# Reshaping a minibinder for the FMN reductase RutF

The target is FMN reductase (NADH) RutF from Klebsiella pneumoniae.

Target sequence: MELADKASFRDAMAHVGAAVNIITTDGPAGRAGFTASAVCSVTDTPPTLLVCLNRSASVWPVFSEHHTLCVNTLAAGQEALSTLFGGKTAMDERFAAADWQTGATGCPRLEAALVSFDCRIDQRVSVGTHDILFCHVVAITRHPEPRGLMWFGRGYHTLMRPAC

Starting binder: MSEEFEELKEEFEEFRDETREKLEERAEAAGSEELLSEVRYFFDYMESSFSRFEKFESEGDEFNEKAYNVRLKLLRLEIGVLKEEAEEIEEALN

The predicted pose of the binder on its target:
């Protein structure tokens, strides 16, 4: 049984809407961050999420040395910051573009994020070109006025709170 | 503050002064709490972005040209996002 074509798979996944996140870490190998949509809740017992990271990404060596990260889910209005962390801009310039606090696990936590998850990396699994990082959530910081930012059709879209 | 920053701030303030109250009043008249909250969100976000920039500049121990320039670039892009969102809200109100 043949697998689906790679280009067809990428095109199809572009139409599966996803939240937009900036994943950050800090520690002995330095500070790094990147834009990601491949983040998913796994279970709440214990609170666990996963992050997918391409092993060819320039940030991979830094994340591979560290045991903690922060998942900063972006809010409506943060499109430019998302693009910055997803491009080729130097790491110190990326972090200079926003205001950061030190999260509970020592990783940069974005002040204006929709929600931030301070995490300890529990397990790493290699799958093809990527690592899957299974992360236990240690602390959560939420924006009081949540408005979501979504990636769909290779473009940004804003989510508003449902009417009650 | 640079000339570019002051130009961006003036651009935002002129857009806000022309647009914010009008959209809020139209959203209220339409009875749309959702659209009213969207107007408030995006304009308040932009106000906060300028405040964060001003705080960054006033509290810096040393001038950091790269940080300053990247933040200016983001402000410019964020004004663009605000204008696009305002247009979408206005379309929804028509």
């Amino acid at each position: 049984m043949e697998l689906a074509d790679k280009a067809s798979f990428r095109d199809a996944m572009a139409h599966v809407g996803a939240a937009v996140n900036i994943i950050t870490t800090d520690g002995p190998a330095g500070r790094a961050g990147f834009t990601a949509s491949a983040v998913c809740s796994v279970t709440d017992t214990p609170p666990t999420l996963l992050v997918c990271l391409n092993r060819s990404a320039s940030v991979w060596p830094v994340f591979s040395e560290h045991h903690t990260l922060c998942v900063n889910t972006l809010a409506a209005g943060q499109e430019a910051l998302s693009t910055l962390f997803g491009g080729k801009t130097a790491m110190d310039e990326r972090f200079a573009a926003a205001d950061w606090q030190t999260g509970a696990t020592g990783c940069p936590r974005l002040e204006a994020a929709l929600v931030s998850f301070d995490c300890r990396i529990d397990q790493r699994v290699s799958v093809g070109t990527h690592d899957i990082l299974f992360c236990h959530v240690v602390a959560i910081t939420r924006h009081p006025e949540p408005r979501g930012l979504m990636w769909f059709g290779r473009g940004y879209h804003t989510l508003m709170r449902p009417a009650c | 503050m640079s000339e570019e920053f002051e130009e961006l701030k003036e651009e935002f303030e002129e857009f806000r002064d022309e647009t914010r109250e009008k959209l809020e009043e139209r959203a209220e008249a339409a009875g749309s709490e959702e659209l009213l909250s969207e107007v408030r969100y995006f304009f308040d976000y932009m106000e906060s972005s300028f405040s964060r920039f001003e705080k960054f500049e006033s509290e810096g121990d040393e001038f950091n040209e790269k940080a300053y320039n990247v933040r200016l670039k983001l402000l410019r892009l964020e004004i663009g996002v605000l204008k696009e969102e305002a247009e979408e809200i206005e379309e929804a109100l028509n």

Nothing here has been measured in a lab: the structures and all effects on binding are computed predictions.

## Around the target's Gly77 and Glu79

The first candidate carries Y45S and L77Q, and it is a poorer predicted binder than the starting design, which remains the parent. Tyr45, on binder helix 2, lies against the target's Gly77 and hydrogen-bonds to its backbone, whereas the short serine makes no lasting contact. On helix 3, Gln77 still meets the target's Ala80 as leucine did, so the lost tyrosine is the likelier cause.

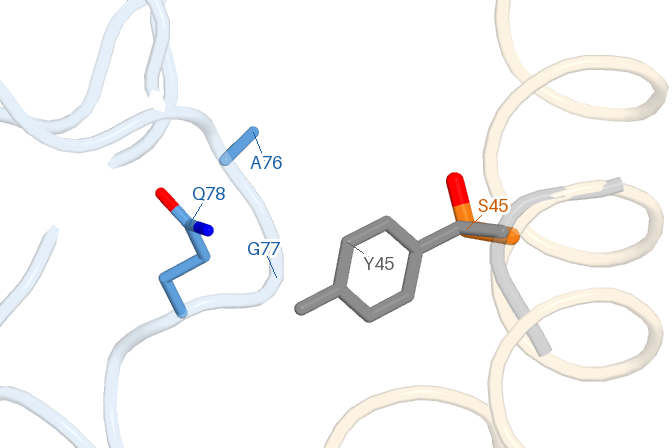
Y45S beside Ala76, Gly77 and Gln78, with the old side chain gray, the new one orange and target residues blue. These views use one predicted model apiece and draw its polar contacts as dashes; only those that persist from model to model count as bonds in the text.

A67W, R71M and E85Q, all on helix 3, are together predicted to be very damaging. The binder no longer has a reliable placement. In the parent, Arg71 hydrogen-bonds to the target backbone at Ala96 and Ala98 and forms a salt bridge with Asp99. Methionine can do neither, though the bulky new tryptophan may also interfere.

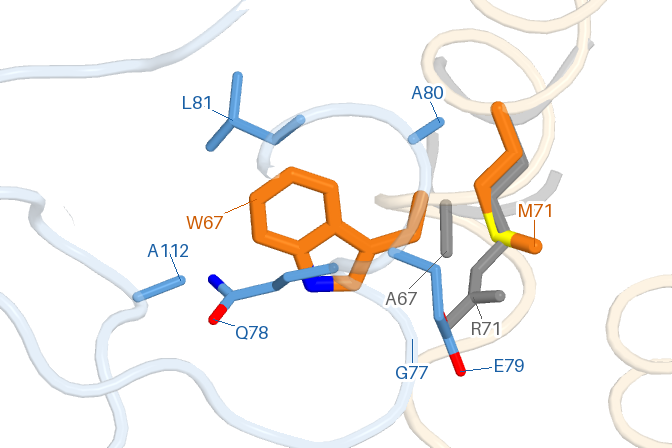
R71M and A67W near target residues Gly77 to Leu81, with the old binder laid onto the new pose.

With F42K and E84K, the modelled interaction gets stronger. The binder's Phe42 rested against the target's Ala76 and Thr158; lysine instead hydrogen-bonds to Thr158, suggesting that a polar tip suits this spot. Binder position 84 has no stable contact before or after, and Tyr45 loses its hydrogen bond. Both mutations pass into the new parent.

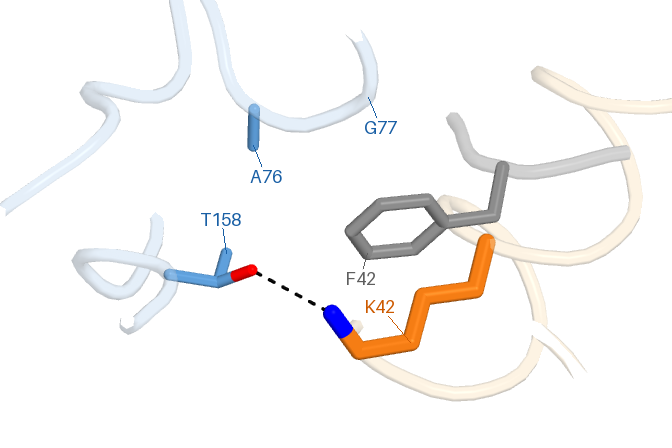
F42K with the target's Ala76, Gly77 and Thr158.

## The binder's Tyr41, Arg71 and their neighbours

Combining Y41Q and V70N gives a much poorer predicted binder, with no dependable pose. The parent's Tyr41 sits against the target's Ala76 and Arg147 and hydrogen-bonds to the Ala76 backbone, while Val70 nestles among target residues Leu84, Glu93, Ala96 and Ala97. Polar amides probably replace this packing badly, but either mutation could be responsible.

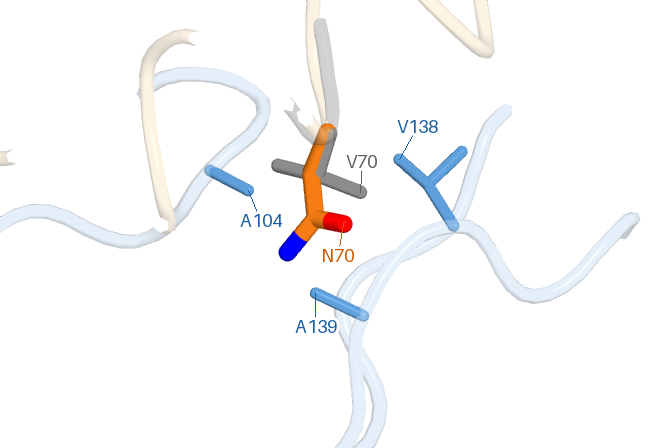
V70N near the target's Ala104, Val138 and Ala139, with the old binder overlaid on the new pose.

Next come E38D and R71L, and the modelled interaction gets far weaker, leaving the binder's position uncertain. Aspartate shortens a helix 2 side chain that touched the target's Met160. Leucine lacks the charge and hydrogen-bond donors with which Arg71 holds the target around Asp99.

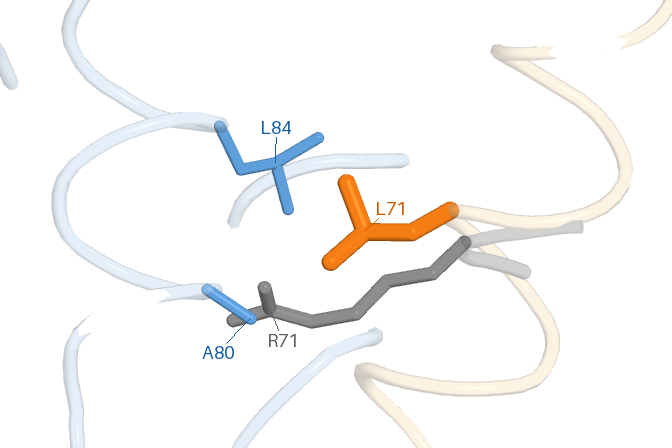
R71L near the target's Ala80 and Leu84, with the old binder superimposed on the new pose.

The pairing of Y41M and K42Y is predicted to be highly damaging. The binder's Met41 keeps the packing against target Ala76 and Arg147 but loses the backbone hydrogen bond. Tyr42 hydrogen-bonds to the target's Glu79 and Thr158, and the binder's Leu77 leaves target Ala80. With other contacts also gained, these changes do not readily explain so large a drop.

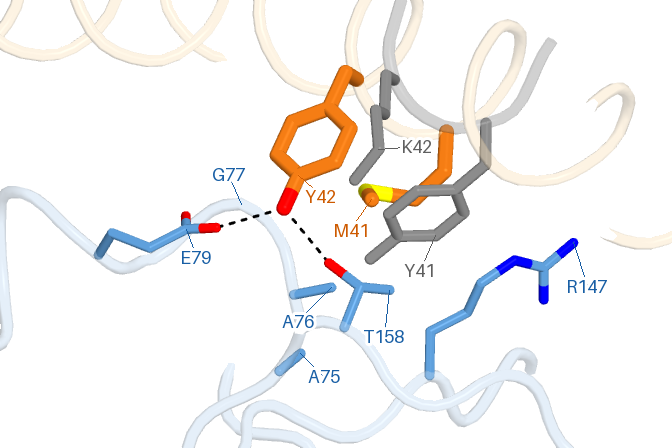
Y41M and K42Y among target residues including Ala76, Glu79, Arg147 and Thr158.

Reversing charges with R71E and E85K makes a far poorer predicted binder that cannot be placed with confidence. Lysine at binder position 85 could in principle attract the target's Glu79. Glutamate at 71, however, would face the target's Asp99, probably turning a salt bridge into repulsion.

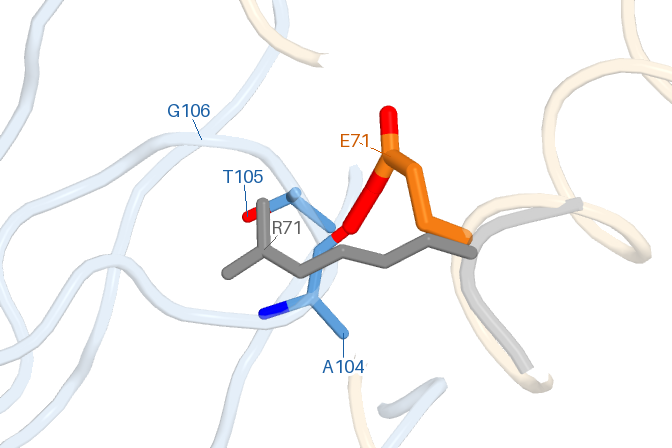
R71E near the target's Ala104, Thr105 and Gly106, with the old binder laid onto the new pose.

R71H with E78H also leaves the modelled interaction much weaker and the pose unresolved. The parent's Glu78 only grazes the target's Gly77 and Ala80, so suspicion falls on binder position 71. Histidine can form hydrogen bonds, but it is shorter than arginine and mostly uncharged.

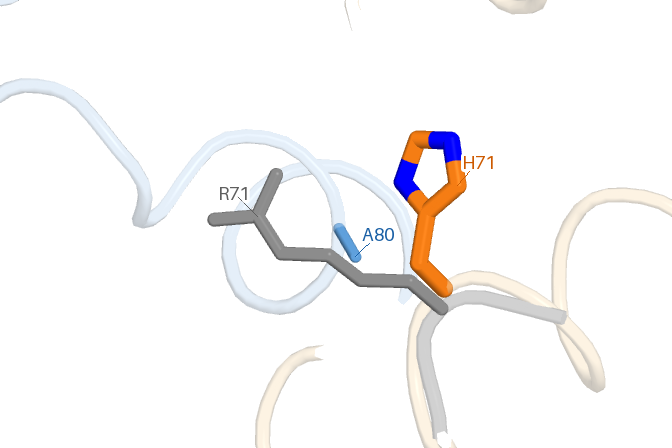
R71H near the target's Ala80, with the old binder overlaid on the new pose.

A candidate bearing Y45H and V70L is a much poorer predicted binder, without a trustworthy pose. Histidine offers the target's Gly77 a smaller, more polar ring. Leucine keeps binder position 70 hydrophobic but may be too large for the space beside target Leu84 and Ala96. This pair alone cannot separate the effects.

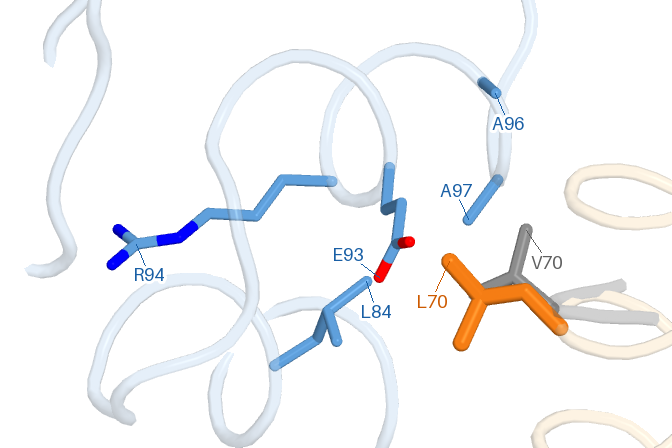
V70L with the target's Leu84, Glu93, Arg94, Ala96 and Ala97.

E38D and Y41I are predicted to be severely damaging, and no clear binding arrangement emerges. Isoleucine has neither the flat ring nor the hydroxyl that Tyr41 presents to the target's Ala76 and Arg147. Aspartate may also fall short of target Met160.

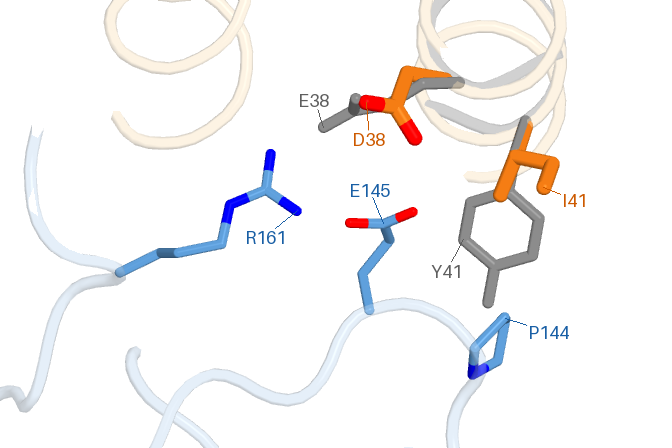
Y41I and E38D near the target's Pro144, Glu145 and Arg161, with the old binder superimposed on the new pose.

## Binder positions 38 and 70

When E38N and R52K enter helix 2, the modelled interaction gets stronger. Asn38 keeps the contact with the target's Met160 and adds a hydrogen bond to its Arg147. Binder position 52 stays peripheral, brushing target Asp99 as arginine and Ala112 as lysine. The asparagine looks the likelier contributor, though it is not tested alone, and both mutations are carried forward.

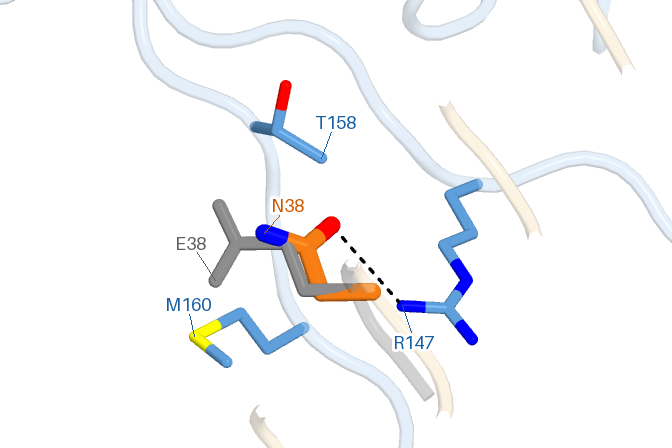
E38N with the target's Arg147, Thr158 and Met160.

Applying N38E and V70L to this parent yields a far poorer predicted binder with no reliable placement. The reversal removes the asparagine that bonded to the target's Arg147, but earlier parents held a pose with Glu38. That points to Leu70, whose extra bulk plausibly crowds the target's Leu84, Ala96 and Ala97.

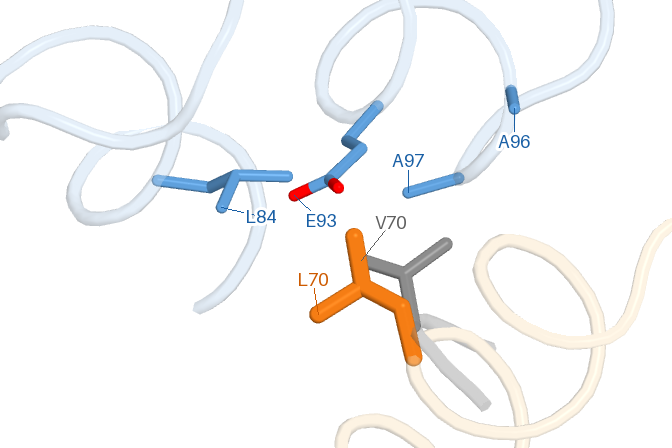
V70L beside the target's Leu84, Glu93, Ala96 and Ala97.

Trimming side chains with V70A and L77A is predicted to be advantageous, and both mutations stay. Ala70 still touches the target's Ala96 and Ala97 but gives up Leu84 and Glu93, while Ala77 hardly reaches target Ala80. Salt bridges appear from binder Lys42 to target Glu79 and from binder Lys73 to target Glu93, although the binder's Glu34 and Lys66 lose packing contacts. Smaller side chains may let the helices settle so that these charges can pair.

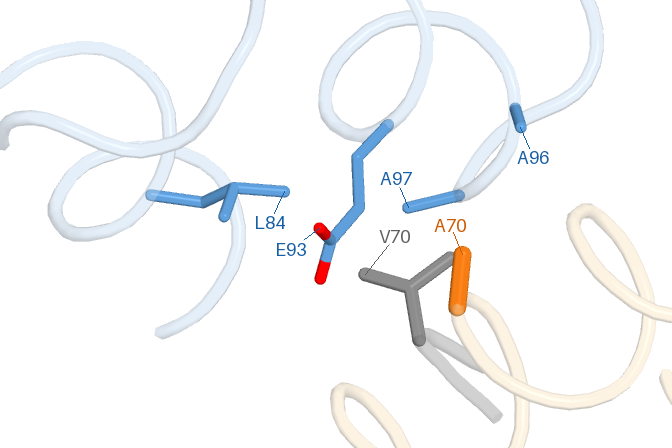
V70A with the target's Leu84, Glu93, Ala96 and Ala97.

## Helix 3 opposite the target's Glu79

F5Y, E6K and E85Q together make a better predicted binder, and all are kept. Positions 5 and 6, on binder helix 1, have no persistent target contact in either form. The parent's Glu85 places a negative charge near the target's Glu79, whereas neutral Gln85 hydrogen-bonds to it. Relief of that repulsion is a plausible explanation, even though the binder's Lys42 loses its salt bridge to the same residue.

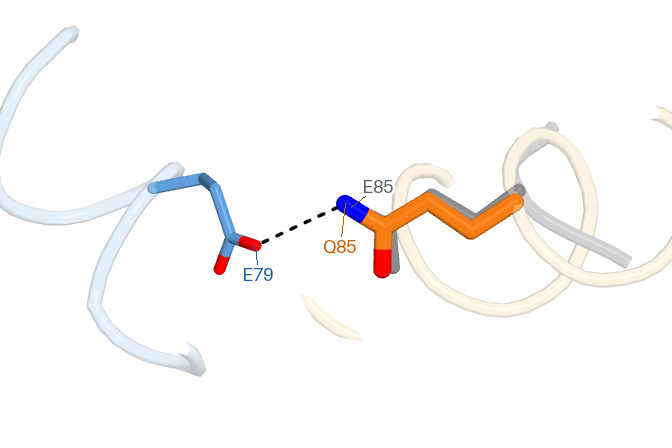
E85Q with the target's Glu79.

## The whole interface

The best design carries F5Y, E6K, E38N, F42K, R52K, V70A, L77A, E84K and E85Q. It is a far better predicted binder than the starting design, and its interface is modelled with confidence.

Final binder: MSEEYKELKEEFEEFRDETREKLEERAEAAGSEELLSNVRYKFDYMESSFSKFEKFESEGDEFNEKAYNARLKLLRAEIGVLKKQAEEIEEALN

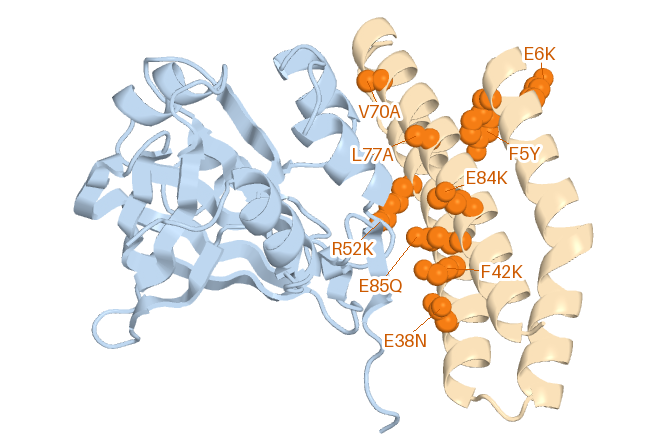
The final complex, with the target pale blue, the binder pale orange and side chains that differ from the start as orange spheres.

On binder helix 2, the predictions favor tyrosine at 41, against the target's Ala76 and Arg147, and at 45, over its Gly77. Polar side chains suit the positions nearby: Ser37 hydrogen-bonds to target Arg147, and Lys42 to target Thr158. The binder's Glu34 and Asn38 lie against target Met160, though Asn38's hydrogen bond is absent from the final model.

On helix 3, they favor arginine at 71, which reaches both the target backbone and Asp99, with a small residue such as alanine at 70. Hydrophobic Leu74 covers the target's Ala80, Leu81 and Ala97, and Val81 rests on its Glu79. The target's acidic residues are well matched by positive or neutral polar partners, with binder Lys73 facing Glu93 and Gln85 facing Glu79.

The predictions argue against enlarging binder position 70, leaving a negative charge at 85, or replacing Tyr41, Tyr45 or Arg71. Because every candidate combines mutations, these preferences are inferred from patterns and contacts, and no single mutation's effect is established.